# Minibinder variants against response regulator rcp1

The target is response regulator rcp1 from Geobacteraceae.

Target sequence: MDTYAFSSDDQQIAQGKTILLVEDNSNDALMTQRAMKKSNILNKVIWLKDGAEALEYLFVNCLEKGEPFPQLILLDIHMPRVNGIEVLQKIRSDERTCWLPVVIFTSSTEERDLIDSYRLGVNSYISKPIDFSHFAPVVSTIGCYWLLINHGPPDAAGSVGRECN

Starting binder sequence: MSIRERARKALERFIERLRSYPPETIEKIEKMFGISVEEFKEKAEKLVEGEEAEHALLILENYFRYGGNPALGLLSFLQLMKEAQ

Structure prediction before any mutation:
Amino acid sequence: MDTYAFSSDDQQIAQGKTILLVEDNSNDALMTQRAMKKSNILNKVIWLKDGAEALEYLFVNCLEKGEPFPQLILLDIHMPRVNGIEVLQKIRSDERTCWLPVVIFTSSTEERDLIDSYRLGVNSYISKPIDFSHFAPVVSTIGCYWLLINHGPPDAAGSVGRECN
Amino acid sequence: MSIRERARKALERFIERLRSYPPETIEKIEKMFGISVEEFKEKAEKLVEGEEAEHALLILENYFRYGGNPALGLLSFLQLMKEAQ
Repeated sequence: MDTYAFSSDDQQIAQGKTILLVEDNSNDALMTQRAMKKSNILNKVIWLKDGAEALEYLFVNCLEKGEPFPQLILLDIHMPRVNGIEVLQKIRSDERTCWLPVVIFTSSTEERDLIDSYRLGVNSYISKPIDFSHFAPVVSTIGCYWLLINHGPPDAAGSVGRECN
Repeated sequence: MSIRERARKALERFIERLRSYPPETIEKIEKMFGISVEEFKEKAEKLVEGEEAEHALLILENYFRYGGNPALGLLSFLQLMKEAQ
């Protein structure tokens, strides 16, 4: 499955929009960021090393201090202190954050883990790749996400609002 | 309504939402994922009528309830199709 690289027009629209990467494994975080850059995904990436940092960023920096919310959250499940499921639950339980787009970024292949994630309100998941050749789903997801934001009717896109149903 | 009926209706809404995008945008999406919307529709319809109907419904409900970007729904369905094989 080949990945689509952003056109120069898509890159201009995507600049200034932040992706939050919550990942405790520094090699996985580095590989993910490299794959994004190789595919011309030039968004600002904020890398946080665990769930506690993610909650502080969202609820203190963004909500309390007014920093812009990220446009997409890539969230690993297995992390120290506060794991990804706990972060997801906290995000979904607060009306001010429940609308945030969350993609679980996990090495789990068990069907129950995936179903449990969707029951908790994840928007999608990405299986962690074993090597660079398996990062294509990550790049395709991010590319498609930005393409649909940039080129569709706002109301028809479904979730440009900051509300949950 | 049954889970299958709910999933079927949710899938129809998702496809309709996807088709509301400009044709050139749809063409780029098709190239990115290597699947046409029509081929996706056929495979997704089989999935919602089968043993994976509840999982498919959860994906679609989260799409409509939270975040709402079709790209995330497409990714989820393609992952589910791959696992159902």

All structures here are computer models, and every effect on binding is predicted from them rather than measured.

## Arg17→Gln, Phe33→Tyr, Ile59→Thr

With Arg17→Gln, Phe33→Tyr and Ile59→Thr, the binder is predicted to bind much more weakly than the start, which remains the working design. Originally, binder Phe33 rests on target Ser140 and Cys144, binder Ile59 meets target Tyr118, and binder Arg17 is peripheral. The variant cannot be placed reliably, so the responsible replacement is unknown.

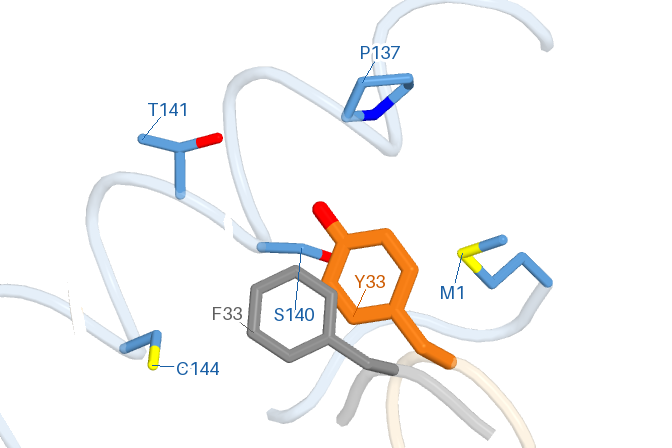
Phe33→Tyr overlaid on the earlier pose, with the old side chain gray, the new one orange, and target residues including Ser140 and Cys144 blue. These views use one predicted model apiece and draw its polar contacts as dashes; the description keeps to bonds found in a majority of the models.

## Met32→Phe

Met32→Phe alone gives a variant predicted to bind more weakly. The ring keeps methionine's contacts with target Tyr4 and Cys144 and trades Gly143 for Ser140 and Thr141. Nearby, binder Thr25 loses target Leu147 and His151, and binder Ile29 loses target Cys144, which may outweigh the gains.

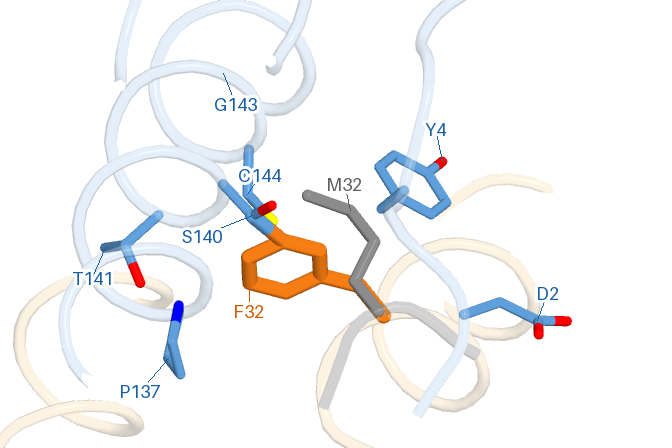
Met32→Phe among target Tyr4, Ser140, Thr141 and Cys144.

## Ala71→Glu

The Ala71→Glu variant is predicted to bind more weakly. Alanine's methyl group fits against target Cys144 and Tyr145, whereas glutamate reaches target Val138 and the binder shifts. A long, charged side chain probably suits this close, largely nonpolar spot poorly.

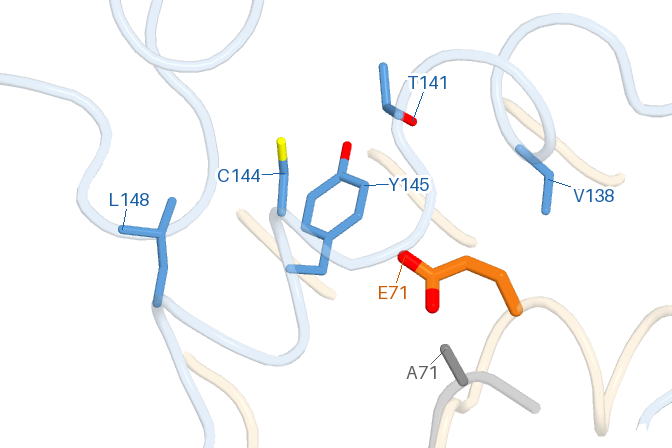
Ala71→Glu with target Val138, Cys144 and Tyr145.

## Lys28→Asn, Phe33→Ser, Leu72→Phe

Combining Lys28→Asn, Phe33→Ser and Leu72→Phe yields a binder predicted to bind far more weakly, with no dependable placement. In the working design, Lys28 lies against target Leu147, and binder Leu72 nestles among target Val103, Asn123, Ser124 and Tyr145. Crowding there or losing the binder's Phe33 ring could each contribute.

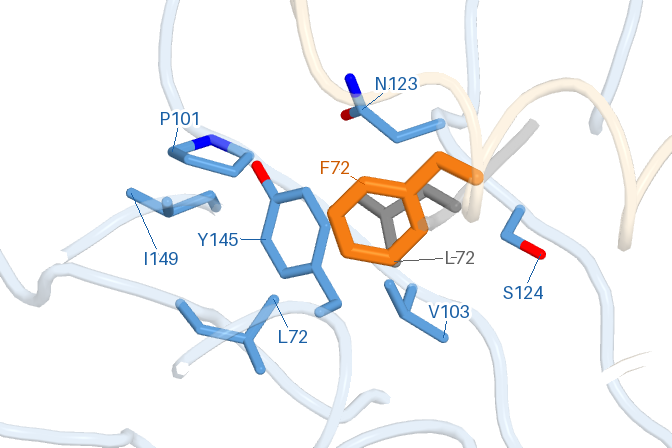
Leu72→Phe amid target Val103, Asn123, Ser124 and Tyr145.

## Ile59→Trp

After Ile59→Trp, the binder is predicted to bind much more weakly. Isoleucine sits against target Tyr118, while the variant finds no convincing bound arrangement. The bulky indole is probably too large for this position in the binder's fourth helix.

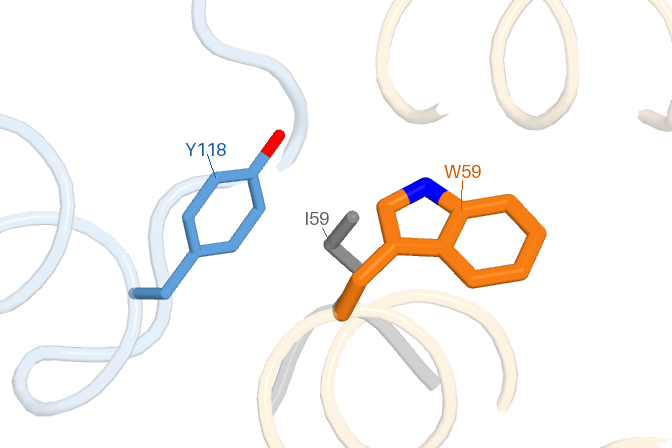
Ile59→Trp beside target Tyr118.

## Arg17→Met, Ile29→Trp, Gly67→Phe

A variant carrying Arg17→Met, Ile29→Trp and Gly67→Phe is predicted to bind far more weakly. Binder Ile29 normally meets target Cys144 and Leu148, and binder Gly67 lies in a loop skimming target Asn123. Large rings could obstruct either site, but the model is too uncertain to show new contacts.

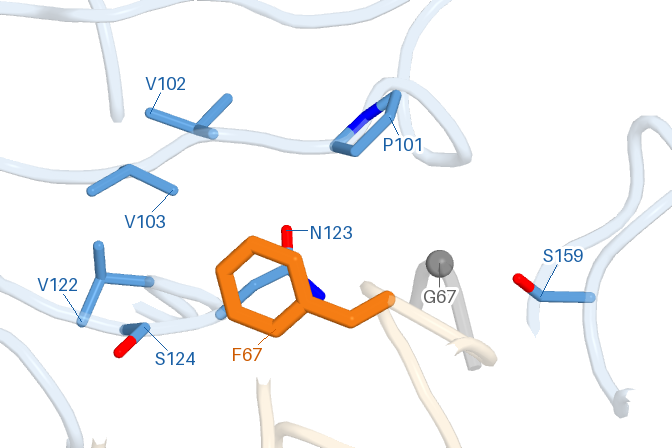
Gly67→Phe superimposed on the earlier pose, near target Pro101, Val122 and Asn123.

## Ala71→His

With Ala71→His, the design is predicted to bind much more weakly. Histidine gives up alanine's contacts with target Cys144 and Tyr145 and finds no lasting partner as the binder moves. Together with the glutamate result, this suggests that the position has little spare room.

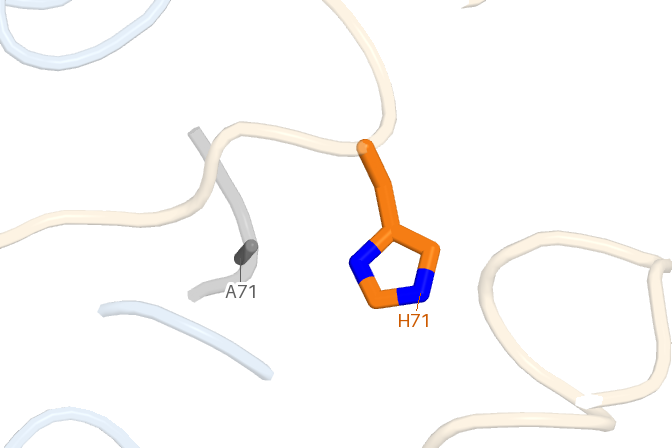
Ala71→His, with the old binder superimposed on the new pose.

## Phe33→Arg, Glu52→Phe, Tyr66→Leu

The binder with Phe33→Arg, Glu52→Phe and Tyr66→Leu is predicted to bind far more weakly, and its position is unresolved. Replacing binder Glu52 removes a like charge near target Glu111. Any relief may be outweighed by losing binder Phe33 from target Cys144, or binder Tyr66 from target Arg92, Gly121 and Cys164.

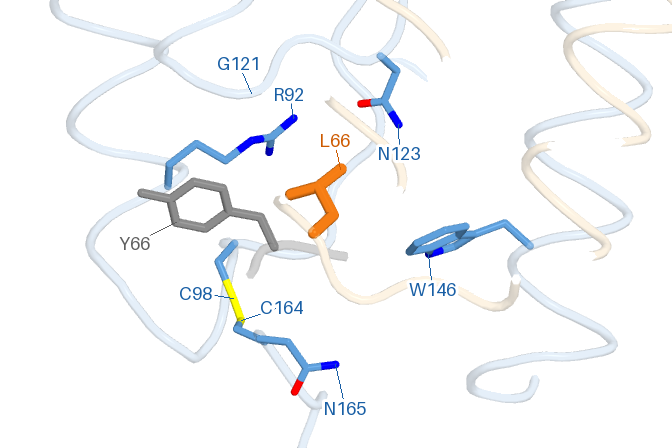
Tyr66→Leu with target Arg92, Gly121, Asn123 and Cys164.

## Glu52→His, Ser76→Arg, Gln79→Ala

Glu52→His, Ser76→Arg and Gln79→Ala produce a variant predicted to bind more weakly. Binder Ser76 hydrogen-bonds to target Tyr118, Ser124 and the Asn123 backbone. Arginine instead reaches target Ser108, Leu114, Tyr125 and Ser127 in a different binding arrangement, where binder His52 and Ala79 lack stable partners. Losing serine's short-range bonds is a plausible cost.

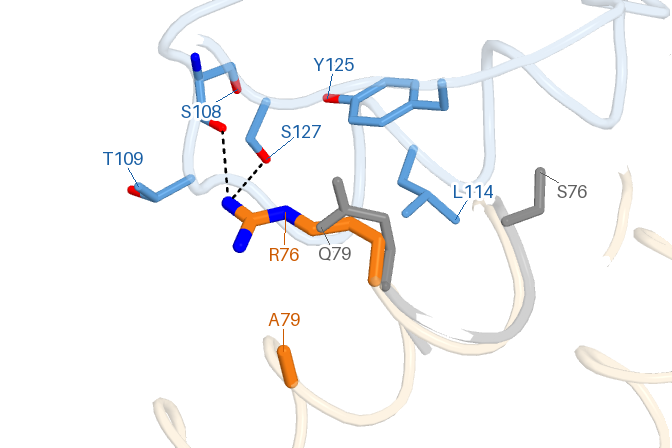
Ser76→Arg and Gln79→Ala near target Ser108, Leu114 and Tyr125, with the old binder overlaid on the new pose.

## Lys31→Glu, Ile59→Val, Gly67→Pro

Given Lys31→Glu, Ile59→Val and Gly67→Pro, the binder is predicted to bind more weakly. Valine still meets target Tyr118, and the other two positions make little contact before or after. The binder shifts, and its Tyr21 leaves target Leu148 and Gly152, so the cost may be indirect.

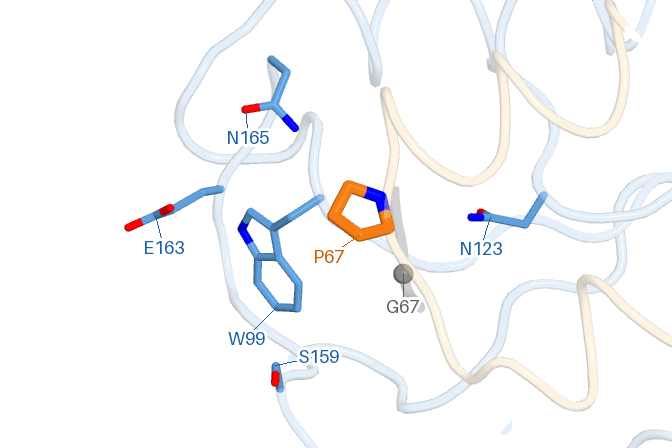
Gly67→Pro near target Trp99, Asn123, Glu163 and Asn165.

## Arg17→Val

The Arg17→Val variant is predicted to bind more weakly. A glancing contact with target Gly158 becomes one with Pro153, which explains little. Valine favors helices less than arginine does and might disturb the binder's first helix. Nearby, binder Tyr21 loses target Leu148 as the pose shifts.

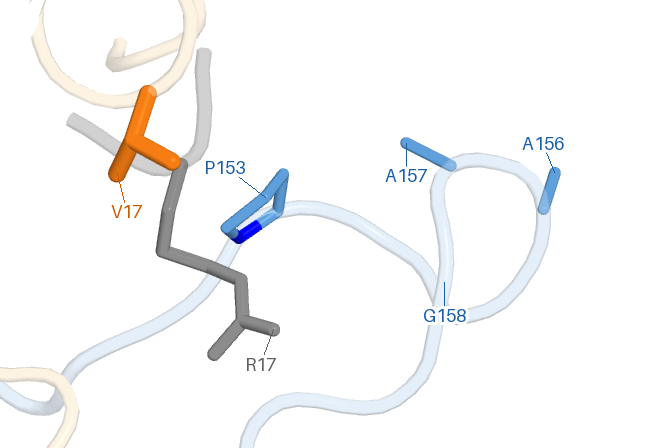
Arg17→Val beside target Pro153 and Gly158.

## Ser20→Ala, Leu58→Lys, Leu72→Met

With Ser20→Ala, Leu58→Lys and Leu72→Met, the design is predicted to bind far more weakly, and no trustworthy complex emerges. Binder Ser20 is marginal, but binder Leu58 rests on target Tyr118 and Arg119. Adding charge there, or putting flexible methionine against target Val103 and Tyr145, could spoil the fit.

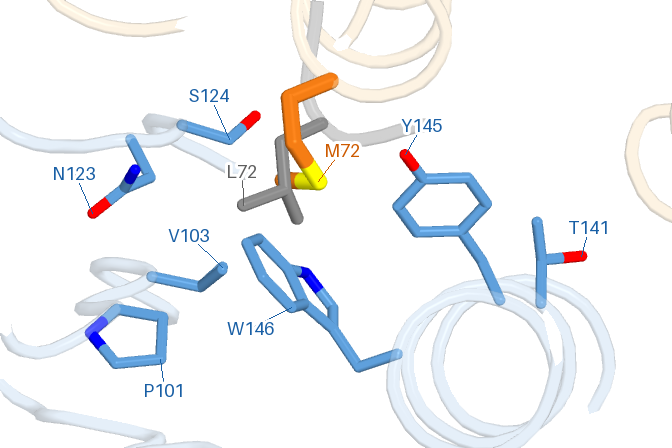
Leu72→Met among target Val103, Asn123, Ser124 and Tyr145.

## Lys28→Asn, Glu54→Arg, Glu83→Asn

Lys28→Asn, Glu54→Arg and Glu83→Asn give a binder predicted to bind more weakly. The salt bridge from binder Glu54 to target Arg119 becomes a pairing of positive charges. Binder position 28 also loses target Leu147, and position 83 its hydrogen bond to target Tyr125. Each change may contribute.

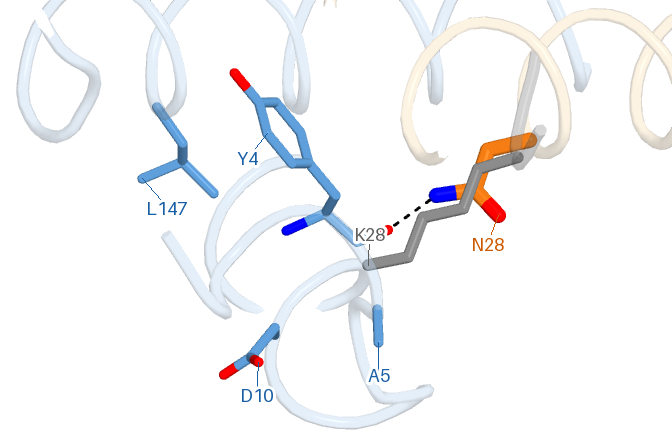
Lys28→Asn with target Tyr4, Ala5 and Leu147.

## Gln79→Trp

After Gln79→Trp, the binder is predicted to bind more weakly. The side chain's contact moves from target Tyr125 to Ile126. Elsewhere, binder Arg17 gains a salt bridge to target Asp155 and binder Glu52 separates from target Glu111. Both look favorable, so the contacts leave the result unexplained.

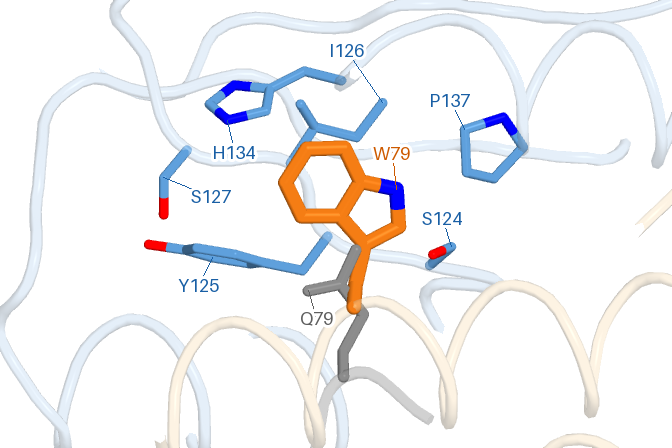
Gln79→Trp beside target Tyr125 and Ile126.

## Met32→Phe, Gly68→Lys, Gly73→Ser

The variant with Met32→Phe, Gly68→Lys and Gly73→Ser is predicted to bind more tightly and becomes the working design. Binder position 32 keeps target Cys144 and exchanges Tyr4 and Gly143 for Phe6, Ser140 and Thr141, while binder Lys31 picks up target Tyr4. The new lysine and serine only graze target Asn165 and Asn123, respectively.

Since Met32→Phe alone is unfavorable, one or both glycine replacements appear to matter, perhaps by restricting backbone flexibility.

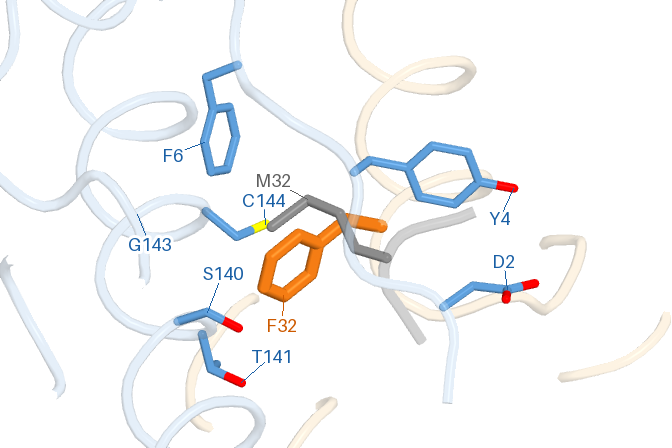
Met32→Phe with target Tyr4, Phe6, Thr141 and Cys144.

## Phe77→Leu

With Phe77→Leu added, the binder is predicted to bind more tightly, and the replacement joins the working design. Neither side chain makes sustained contact with the target, and binder Phe32 and Phe33 lose target Ser140 and Thr141, respectively. The contacts do not explain the gain, although the binder's fifth helix might settle better with leucine.

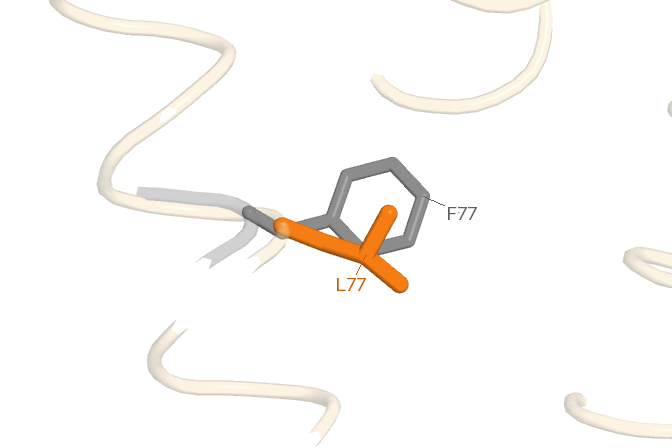
Phe77→Leu, with no target residue near enough to draw.

## Arg17→Trp, Phe32→Tyr, Ser76→Gln

Carrying Arg17→Trp, Phe32→Tyr and Ser76→Gln, the variant is predicted to bind much more weakly than the working design. Tyrosine hydrogen-bonds to the backbone of target Ser140 and Thr141 but leaves Phe6 and Leu147. Glutamine loses serine's bonds, and tryptophan has no lasting partner. Binder Leu58 and Ile59 also slip off target Tyr118, suggesting wider disruption.

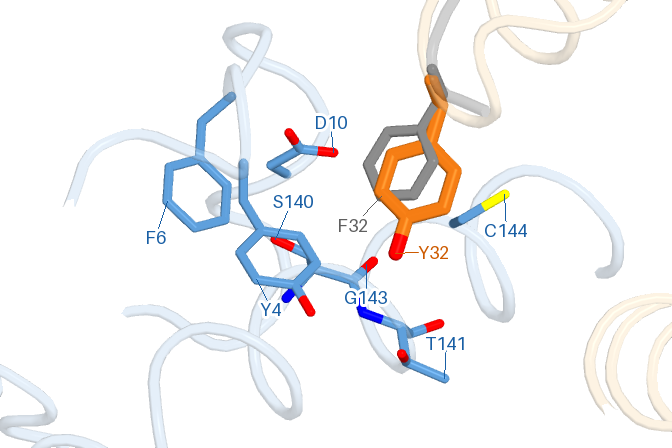
Phe32→Tyr among target Phe6, Ser140, Thr141 and Cys144.

## Phe32→His, Tyr66→His, Lys68→Asn

Phe32→His, Tyr66→His and Lys68→Asn yield a design predicted to bind far more weakly. Binder His32 hydrogen-bonds to target Thr141 but loses Phe6, Cys144 and Leu147, and binder His66 loses target Arg92 and Cys164. Binder Asn68 reaches target Trp146, apparently without making up for the smaller, more polar rings.

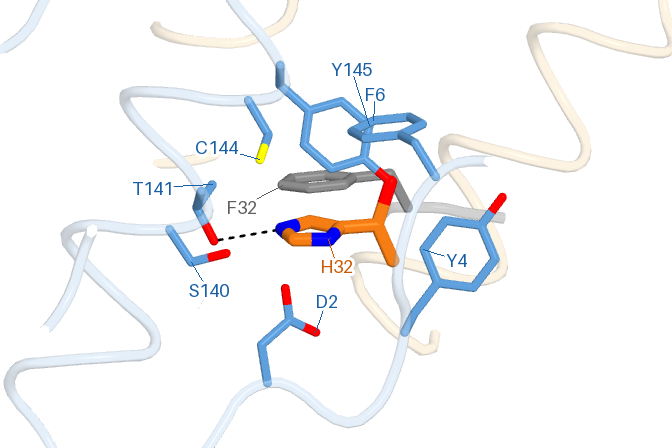
Phe32→His near target Tyr4, Phe6, Thr141 and Tyr145.

## The resulting design

The best design carries Met32→Phe, Gly68→Lys, Gly73→Ser and Phe77→Leu, and is predicted to bind much more tightly than the start.

Final sequence: MSIRERARKALERFIERLRSYPPETIEKIEKFFGISVEEFKEKAEKLVEGEEAEHALLILENYFRYGKNPALSLLSLLQLMKEAQ

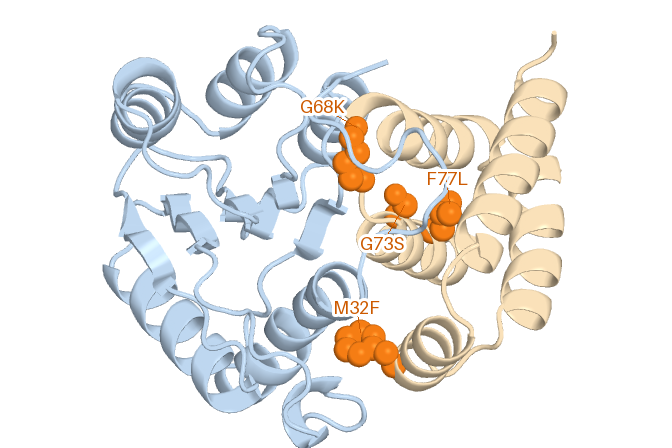
The final complex, with the target pale blue, the binder pale orange and the changed side chains as orange spheres.

## What this target wants from a binder

The predictions favor nonpolar cover for the target helix around Thr141, Cys144 and Leu148, supplied by binder Tyr21, Ile29, Phe32, Phe33, Pro70, Ala71 and Leu75. Binder position 71 does best small. Phenylalanine at 32 is favored only in the company of Lys68 and Ser73, and leucine at 77 helps in that background without a steady target contact.

Around target Tyr118, the models favor medium aliphatic side chains at binder 58 and 59, with hydrogen bonds from binder Asn62 and Ser76. Binder Leu72 fits against target Val103 and Tyr145, and binder Tyr66 against target Arg92. Apart from position 59, these preferences rest on modelled contacts or combined replacements and are less certain.

The predictions argue most directly against glutamate or histidine at binder 71, tryptophan at 59 or 79, and valine at 17. More tentatively, they discourage polar or charged replacements at 32, 33 and 58, long side chains at 76, and a positive charge facing target Arg119.